A site that mixes exposed aromatic rings, polar backbone and charges of both signs poses an awkward chemical problem: a binder has to cover the rings while compensating each polar group for the water it displaces. The site studied here, formed mostly by loops, belonged to a Streptosporangiaceae metal-dependent hydrolase of the endonuclease/exonuclease/phosphatase family. All structures and changes in binding were computed from models of the interface, not measured.

The target sequence, possibly one domain of the protein, was: MLGHVLLLVAGSLVAPAPSDLSVMTWNVCTGTNSACRLYRASAIELAETIGTYALKQPIKPDVIFLQEFCTGATGTLELWLEQRTGRRWTIGSWGLLSGDGAPYACHPDRLGRPRGAQSIAVAVAGDAASFAIHPLPAPSWYVKRAAVCATIPARKVHACGTHLSSGAQYDDRQPGAPYRTRQLRRLLEIAANPGHRTVVGGDLNVSPPDSGYGSAAGRRAVVPFYRAYQECDQRGARRTGRWTREGKKIDYLFAPKGTVRRCDVDRRVTLSDHKPVYVKLAL

The starting design, a 94-residue minibinder, was: QLTKSQRFRAKLSFPLREAISDSGSDDGRRQAARMAALLRKLEALSDEEMDEFREYFRGDDDDDDDDDVEGMSMEDIEEQLQGFFHLLRERRRS

The predicted pose of the binder on its target:
Amino acid sequence: MLGHVLLLVAGSLVAPAPSDLSVMTWNVCTGTNSACRLYRASAIELAETIGTYALKQPIKPDVIFLQEFCTGATGTLELWLEQRTGRRWTIGSWGLLSGDGAPYACHPDRLGRPRGAQSIAVAVAGDAASFAIHPLPAPSWYVKRAAVCATIPARKVHACGTHLSSGAQYDDRQPGAPYRTRQLRRLLEIAANPGHRTVVGGDLNVSPPDSGYGSAAGRRAVVPFYRAYQECDQRGARRTGRWTREGKKIDYLFAPKGTVRRCDVDRRVTLSDHKPVYVKLAL
Amino acid sequence: QLTKSQRFRAKLSFPLREAISDSGSDDGRRQAARMAALLRKLEALSDEEMDEFREYFRGDDDDDDDDDVEGMSMEDIEEQLQGFFHLLRERRRS
């Protein structure tokens, strides 16, 4: 009797397939850009629209990174995703802070109602996740930056989303673009989690090393990520990819080398100035 | 007869004024006060300083692009302004 039970348990003839995981990143442009259609959208309209786009593509995300989202819509989006997928969803978010430490508010909706702070968010489907917020170095006279990481023990996954400073001339005219270099170096440290497979990305506001556009210092600052990981839309050894905003790639999904099965950049989207990026991973 | 820099100041002023008029919460009112302070600083720049800011804003890449503002979030606009004002403050210390 015990031999039959042990044989059945020990007799699995198929090694477990690598766990599939799909991840999306999208700067949704909902908070403070008057050129974007969701600039005055209610929490319900934000949830329905963003959720519909997130679930519309062939790659159905298990993890979603959002930037320029509004904290006032977090609960509504979570409920919307649960109702539409039949899966539990949990969202960890961080509201952007101005230089003085106060929330960086989203523009009110069409009825003048507050929408909370402009934010970054990480949404996780199905599995229990713990969330951590990690400050990133930023100029003291401007907004604070952070990464939000979800650790998913059941999948041995550590997923971090962020929105880095644009840097502009205050950084690019200094040797080595020190603010963006420090932000990316710190993000690389935050993304590492022993015993877990890393997915890290978001709106990094720098262009790929081999792109030939964007700030040269910014292109160099992202090199360590290509060394440690594989980027979703990387073309073999060439560290480039399809553009995500106005002809430039500044939105990224990095995953363990050799795990990227498919990468989509949906450039048909006009709802935001940024295009969503989806990855299907074989972890 | 507006100069390029005068047009650029006007383009920046519009979204700042929009941000000032929205105060549906304590956090919204605090942000409106920050934007009002930025607008006052922008309006106080001399024509020479506005020329310099326009060159700062354009950076290396565009000679004639004085309308990039319309595609920018308030977050991005503030980053440019605060960066430039920081540059001006650092000059007064040297």
């Amino acid at each position: 009797m015990l031999g039959h039970v042990l044989l059945l348990v020990a007799g699995s003839l198929v090694a477990p397939a690598p766990s599939d995981l799909s991840v999306m990143t999208w700067n949704v442009c909902t908070g403070t850009n008057s050129a974007c259609r969701l600039y005055r959208a209610s929490a319900i309209e934000l949830a329905e629209t963003i959720g519909t786009y997130a679930l519309k593509q062939p790659i159905k995300p298990d993890v979603i990174f959002l930037q320029e989202f509004c904290t006032g819509a977090t609960g509504t989006l979570e409920l919307w995703l649960e109702q539409r997928t039949g899966r539990r969803w949990t969202i960890g978010s961080w509201g952007l802070l101005s230089g003085d430490g106060a929330p960086y508010a989203c523009h009110p909706d069409r009825l003048g109602r507050p929408r909370g702070a402009q934010s970054i968010a990480v949404a996780v489907a199905g599995d229990a996740a713990s969330f951590a917020i990690h400050p990133l170095p930023a100029p003291s006279w401007y907004v604070k930056r952070a990464a939000v990481c979800a650790t998913i023990p059941a999948r041995k996954v550590h997923a971090c989303g962020t929105h880095l400073s644009s840097g502009a001339q205050y950084d690019d005219r200094q040797p080595g673009a020190p603010y963006r270099t420090r932000q990316l170096r710190r993000l690389l440290e935050i993304a590492a989690n022993p015993g877990h497979r890393t997915v890290v990305g978001g709106d990094l506001n720098v262009s790929p090393p081999d792109s030939g556009y964007g700030s040269a210092a910014g292109r160099r600052a992202v090199v360590p990520f290509y060394r440690a990981y594989q980027e979703c839309d990387q073309r073999g050894a060439r560290r480039t990819g399809r553009w995500t905003r106005e002809g430039k790639k500044i939105d990224y999904l990095f995953a363990p080398k050799g795990t990227v099965r498919r990468c989509d950049v949906d450039r048909r989207v006009t709802l935001s100035d940024h295009k969503p990026v989806y990855v299907k991973l074989a972890l | 007869q507006l100069t390029k820099s005068q047009r650029f100041r006007a383009k920046l002023s519009f979204p700042l004024r929009e941000a000032i008029s929205d105060s549906g919460s304590d956090d919204g009112r605090r942000q409106a006060a920050r934007m009002a302070a930025l607008l006052r600083k922008l309006e106080a720049l001399s024509d020479e300083e506005m020329d310099e800011f326009r060159e700062y804003f354009r950076g290396d890449d565009d000679d004639d692009d004085d309308d990039d503002v319309e595609g920018m979030s308030m977050e991005d606009i503030e980053e440019q302004l605060q960066g430039f004002f920081h540059l001006l403050r650092e000059r007064r210390r040297s």

Each design was made by mutating the baseline, the best binder up to that point.

## Design 1: M74Q, Q80K, Q82Y

In the binder's fifth helix, M74 rested on target T32 and made backbone hydrogen bonds to T32 and Y104. Q80 lay against target A168, and Q82 grazed target W141 and Y142. Together, M74Q, Q80K and Q82Y were expected to reduce affinity. Y82 settled against both rings, but Q74 lost the backbone bonds and K80 scarcely reached A168. These losses may have outweighed the added aromatic contact.

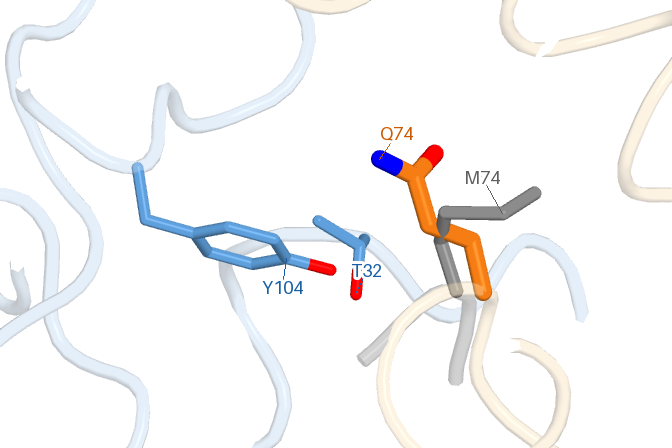
M74Q is shown near target T32 and Y104, with the old side chain gray, the new one orange and target residues blue. The close-ups each come from a single predicted structure, whose polar contacts are dashed; a bond that most other predictions lack is treated as absent in the text.

## Design 2: D60P

D60P replaced a loop aspartate that had no stable partner on the target. The modelled interaction got stronger, and this design became the baseline. P60 only brushed target Q169 and R173, but binder Y56 gained packing against target Y170 and R173, and the backbone of binder F57 bonded to Q169, although some polar contacts elsewhere disappeared. Proline restricts the backbone and may have helped position the preceding helix.

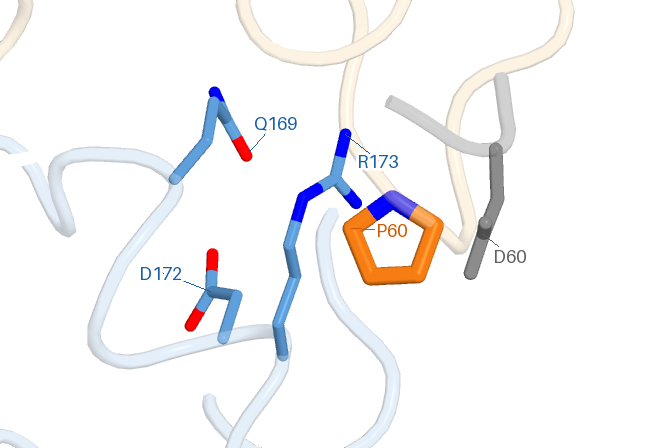
D60P is shown near target Q169, D172 and R173, with the old binder laid onto the new pose.

## Design 3: R7Q, G71T, E75I

R7Q altered a residue without lasting target contact, and G71T one whose backbone bonded to target R245. E75I removed a glutamate that hydrogen-bonded to target T32 and Q118 and lay among L96, Y104 and V143, near the target's acidic E68. The combination was predicted to be harmless but was not kept. T71 added hydrogen bonds to target N33, R245 and E246, while I75 still fitted against Y104, Q118 and V143. Lost glutamate bonds were perhaps balanced by new bonds or reduced repulsion.

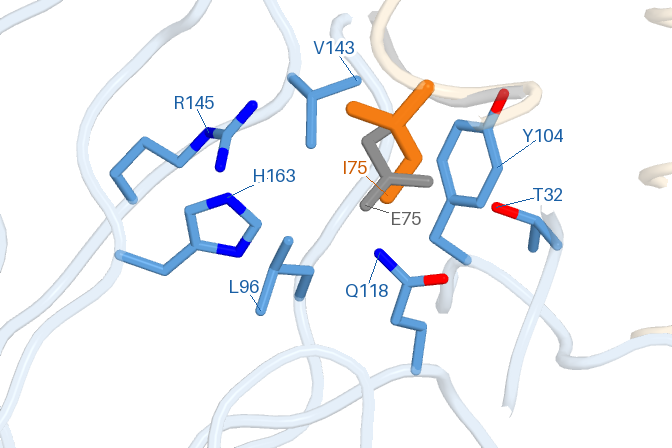
E75I is shown among target T32, L96, Y104, Q118, V143, R145 and H163.

## Design 4: E79R

Binder E79, in the fifth helix, lay against target Y142 and V143, bonded to the V143 backbone and formed a salt bridge with target R145. The predicted effect of E79R was strongly negative. The binder could no longer be placed reliably, so its new contacts were unknown. Putting a cation opposite R145 probably turned attraction into repulsion.

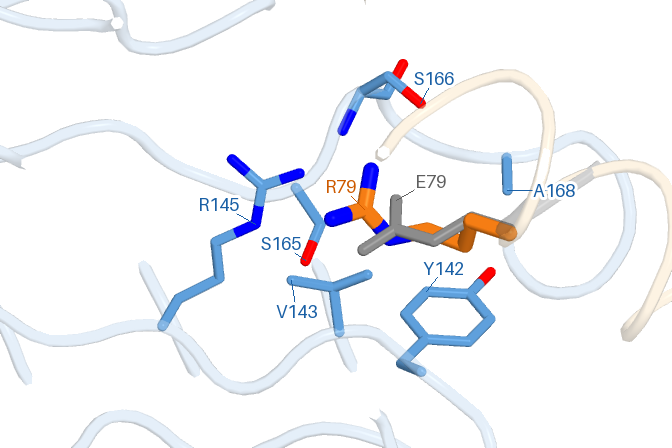
E79R is laid onto the earlier pose, beside target Y142, V143, R145, S165, S166 and A168.

## Design 5: E70N

E70N neutralized a fourth-helix residue that only skimmed target N33 and A35. Predicted affinity was essentially unchanged, and the baseline stood. Asparagine made the same marginal contacts, suggesting that the charge contributed little here.

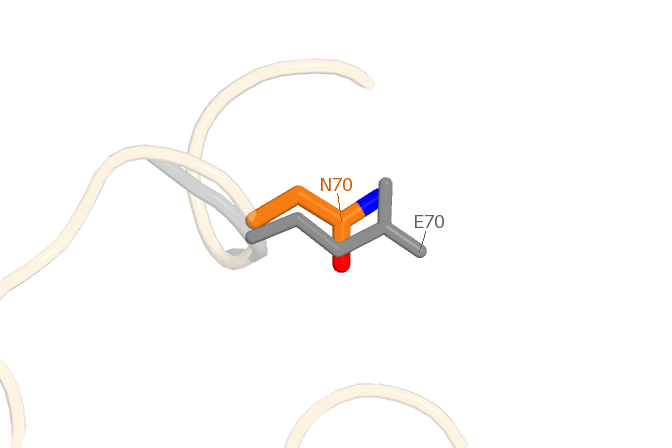
E70N is shown with no target residue close enough to be drawn.

## Design 6: E55Y

In the third helix, E55Y replaced a glutamate at the fringe of target R173. The predicted effect was neutral, and the mutation was set aside. Y55 hydrogen-bonded to R173 through its backbone, while the ring apparently found nothing useful to cover.

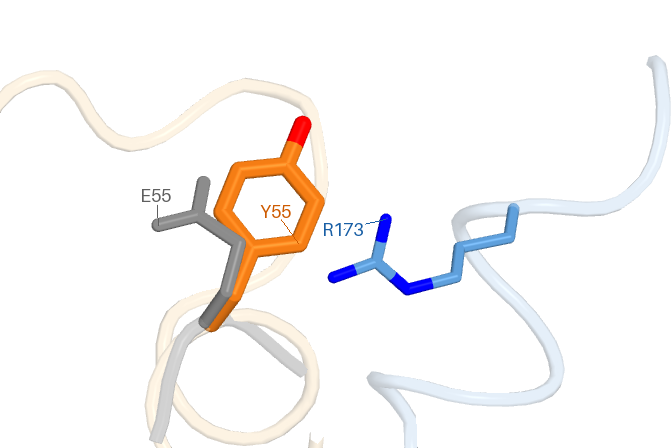
E55Y is shown beside target R173.

## Design 7: E79K

E79K put lysine in place of the glutamate that paired with target R145 and rested on Y142 and V143. It was expected to reduce affinity sharply. No trustworthy binding arrangement emerged. The similar results for lysine and arginine suggested that charge reversal mattered more than side-chain shape.

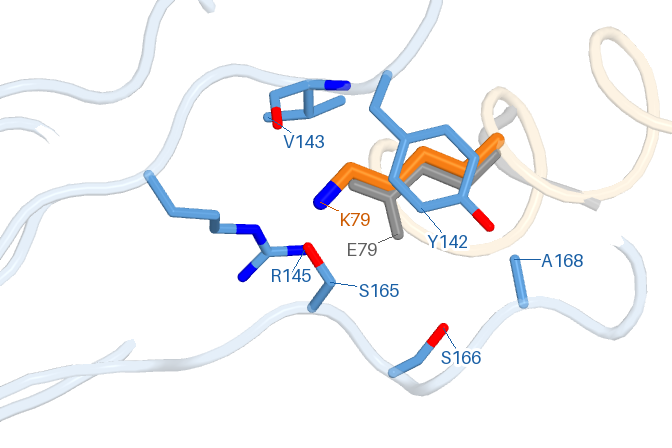
E79K is laid onto the earlier pose, beside target Y142, V143, R145, S165, S166 and A168.

## Design 8: E18Q, Q31N, F57D

Binder E18 formed a salt bridge with target R40, Q31 lay across target Y104 and A105 and bonded to the A105 backbone, and the F57 backbone bonded to target Q169. With E18Q, Q31N and F57D, the design underperformed in silico. Q18 bonded to target S34 instead, N31 kept only its A105 packing, and D57 merely grazed target A168. Neighboring binder Y56 also lost its hold on target Q169 and Y170. The shorter amide at 31 and the disturbed third helix were both plausible causes.

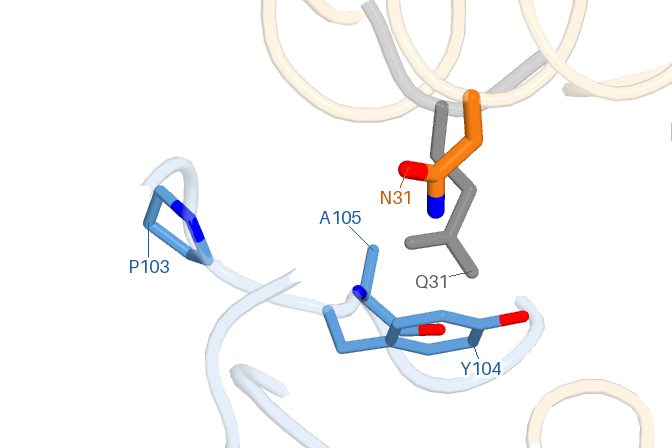
Q31N is shown beside target P103, Y104 and A105.

## Design 9: P15R, S46T, D65P

P15R changed a first-helix proline that lightly touched target S34, while S46T and D65P changed loop and fourth-helix residues with no persistent contact. The set was expected to enhance affinity and joined D60P in the baseline. R15 bonded to the backbone of target T32, binder E18 exchanged target R40 for S34, and binder P60 now rested on target G214 and S215. Arginine's reach or a chain stiffened by P65 could have helped, but neither mutation was tested alone.

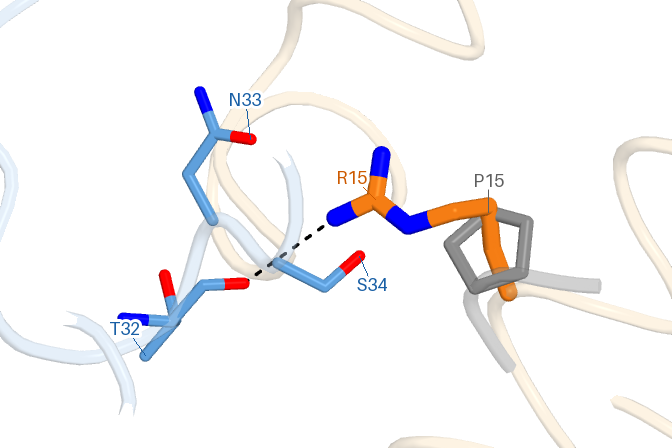
P15R is shown near target T32, N33 and S34.

## Design 10: D76K

Binder D76, in the fifth helix, paired with target R145 and hydrogen-bonded to S166, but also sat near the like charge of target E68. D76K was predicted to be very harmful. The binder adopted a different pose, with K76 against target W141. Because design 3 had lost this salt bridge without a net penalty, the likelier problem was introducing a positive charge beside R145.

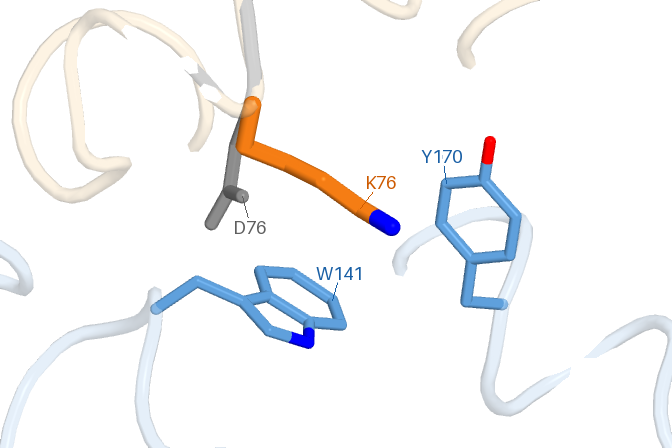
D76K is shown with target W141 and Y170, with the old binder laid onto the new pose.

## Design 11: R7Q, D27E, E75I

D27E lengthened a second-helix acid resting on target P103. It came with R7Q, away from the contacts, and E75I, at the glutamate bonded to target T32 and Q118. The design matched the baseline in silico and was not adopted. E27 still met P103, and I75 lay against target Y104, Q118 and V143, so preserved packing may have sufficed.

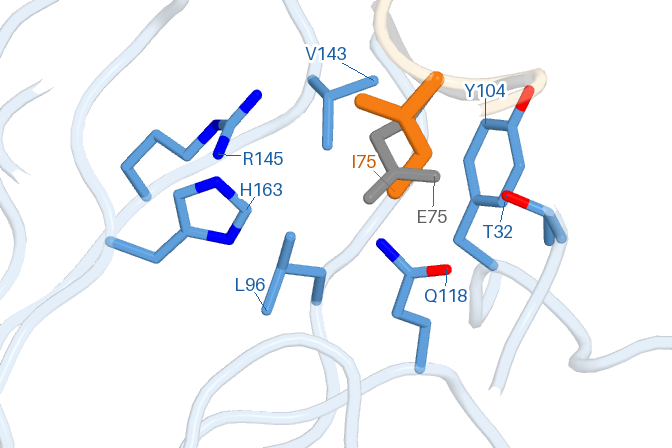
E75I is shown with target residues including T32, Y104, Q118 and V143.

## Design 12: Q31N, Y56F, F57G

Q31N shortened the glutamine spanning target Y104 and A105. Y56F altered a ring lying against target Q169, Y170 and R173, and F57G a residue whose backbone bonded to Q169. The modelled interaction got weaker. N31 again lost Y104 and the A105 hydrogen bond, F56 kept its packing but lacked the hydroxyl that had bonded to the Y170 backbone, and G57 made no lasting contact. Binder P60 and D61 also lost packing on target Y213 to S215. Several small losses probably accumulated.

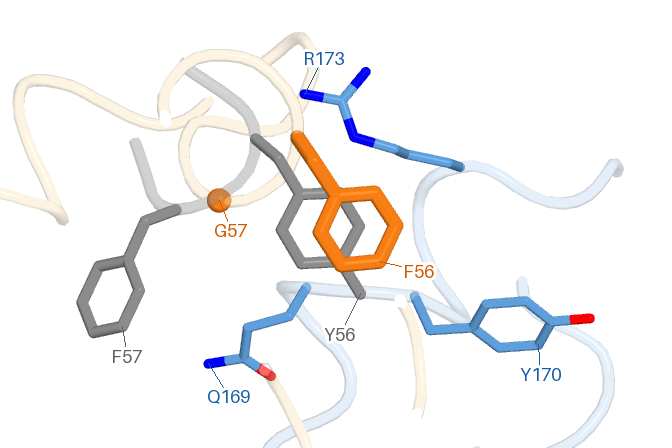
Y56F and F57G are shown beside target Q169, Y170 and R173.

## Design 13: Q31H, R34Q, P60Y

Binder Q31 contacted target Y104 and A105, R34 leaned on target S98, and P60 sat against target G214 and S215. Combining Q31H, R34Q and P60Y had a strongly negative predicted effect. H31 kept the packing but not the A105 hydrogen bond, and Q34 hardly reached S98. Y60 only skimmed target S166, Q169 and D172, while binder D61 lost packing on target Y213 and K248. Replacing proline with a bulky ring may have displaced the loop, though its share of the penalty could not be separated.

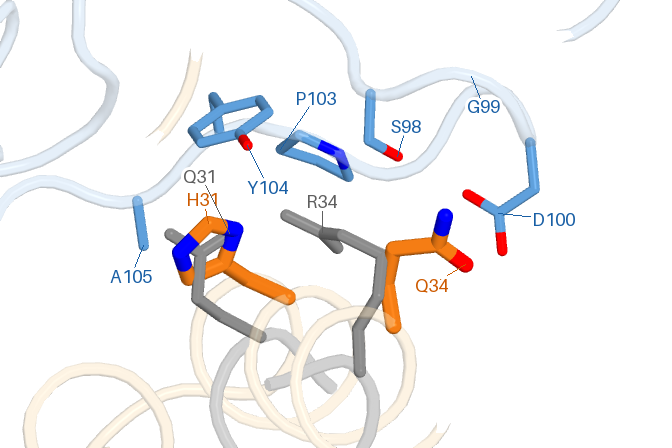
Q31H and R34Q are shown near target S98, G99, D100, P103, Y104 and A105.

## Design 14: D27H, E55A, E70Q

D27H replaced the aspartate on target P103, while E55A and E70Q removed acids in glancing contact with target R173 and with N33 and A35, respectively. The set was predicted to be harmful. H27 added packing against target A105, and the other two stayed marginal, so local contacts did not explain the result. The cost may have been indirect, since binder P60 and D61 lost packing on target Y213 to S215.

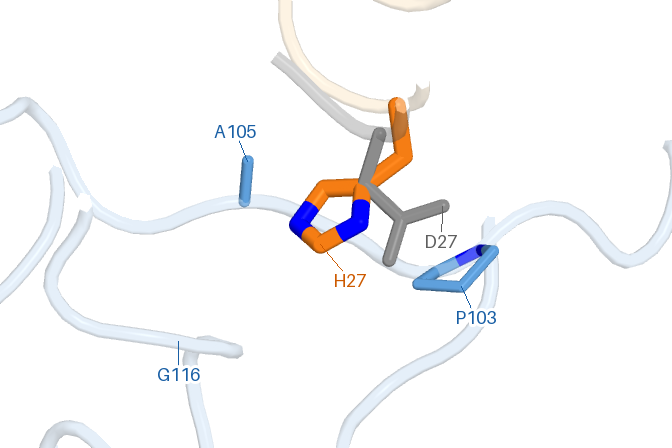
D27H is shown near target P103, A105 and G116.

## Design 15: D64Q, G71T, M74D

Binder D64 had no regular partner, the G71 backbone bonded to target N33 and R245, and the M74 backbone to target T32 and Y104. D64Q, G71T and M74D left the modelled interaction about as strong as before and were not retained. Q64 brushed target Q169, T71 added bonds to target R245 and E246, and D74 kept a backbone bond to T32 while reaching target H107. These gains possibly offset the hydrogen bonds lost by binder R15 and F57.

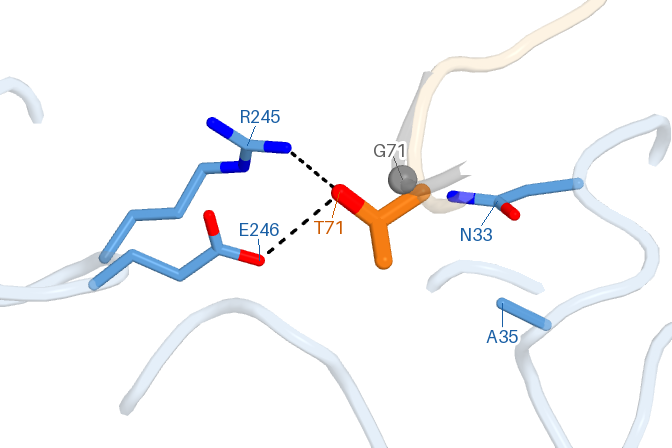
G71T is shown among target N33, A35, R245 and E246.

## Design 16: E75I

Made alone, E75I removed the carboxylate that bonded to target T32 and Q118 near target E68. It was predicted to be harmless, and the baseline stayed. Isoleucine again fitted against target Y104, Q118 and V143, although binder D76 lost its salt bridge to target R145. Position 75 thus seemed not to require a charge, perhaps because relief from E68 compensated for the missing bonds.

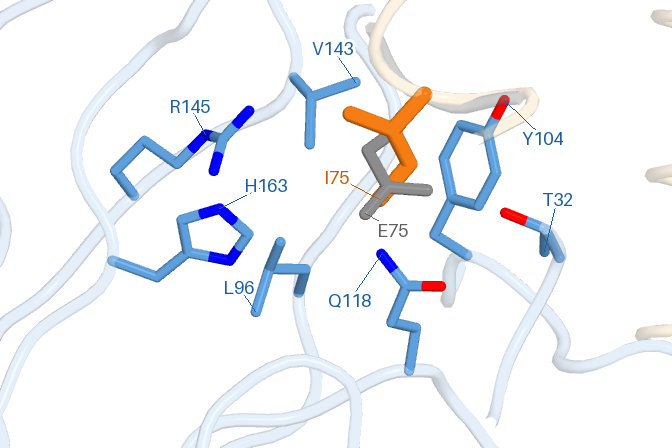
E75I is shown surrounded by target T32, L96, Y104, Q118, V143, R145 and H163.

## Design 17: R58W, D61V, E70P

D61V replaced a loop aspartate that lay on target Y213, bonded to the G214 backbone and paired with K248. R58W and E70P changed residues just touching target Q169 and target N33 and A35, respectively. The design underperformed in silico. W58 and P70 remained peripheral, whereas V61 disengaged, binder P60 lost its packing and binder D63 its salt bridge to K248. Release of this loop was the likeliest explanation, although D61V was not isolated.

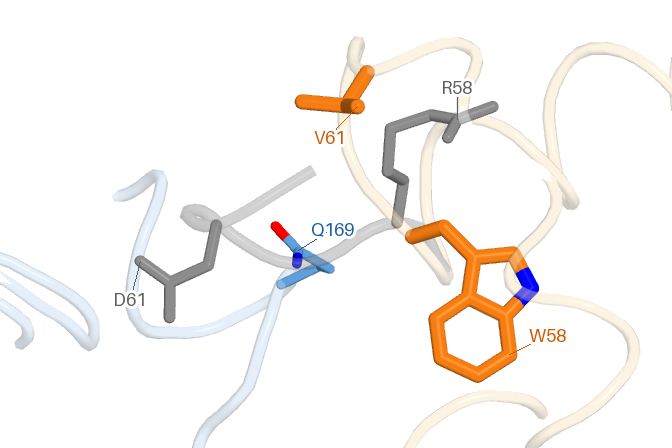
D61V and R58W are shown with target Q169, with the old binder laid onto the new pose.

## What the predictions favored

The best binder was design 9, which carried P15R, S46T, D60P and D65P and far outperformed the starting design in silico, with a confidently predicted interface.

Its sequence was: QLTKSQRFRAKLSFRLREAISDSGSDDGRRQAARMAALLRKLEALTDEEMDEFREYFRGPDDDDPDDDVEGMSMEDIEEQLQGFFHLLRERRRS

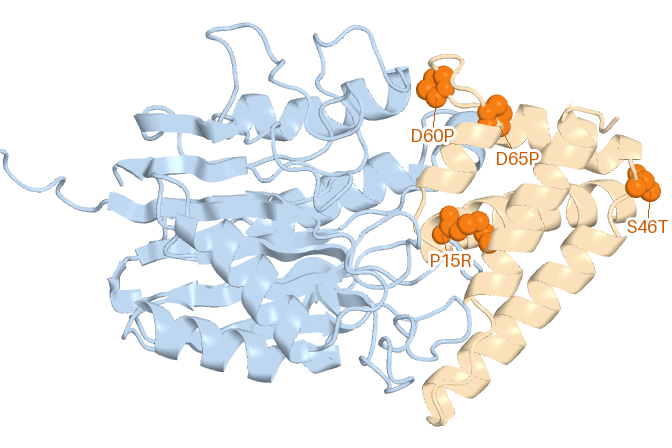
The final complex is shown with the target pale blue, the binder pale orange and side chains that differ from the start as orange spheres.

The predictions most clearly favored acids at binder positions 76 and 79, facing target R145, and strongly disfavored cations at either. Position 75 accepted glutamate or isoleucine against target Y104, Q118 and V143, while the peripheral positions 55 and 70 tolerated tyrosine and asparagine, respectively.

Around this center, the models favored proline at binder position 60. On the less direct evidence of combined mutations, they also favored aspartate at 61 facing target K248, glutamine at 31 reaching the target's A105 backbone, tyrosine and phenylalanine at 56 and 57 beside target Q169 and Y170, and possibly arginine at 15 near target T32. Besides charge reversal opposite R145, the changes to avoid were those that loosened the binder's loop from target Y213 to S215, a loss that repeatedly accompanied weaker predicted binding even when the mutations lay elsewhere.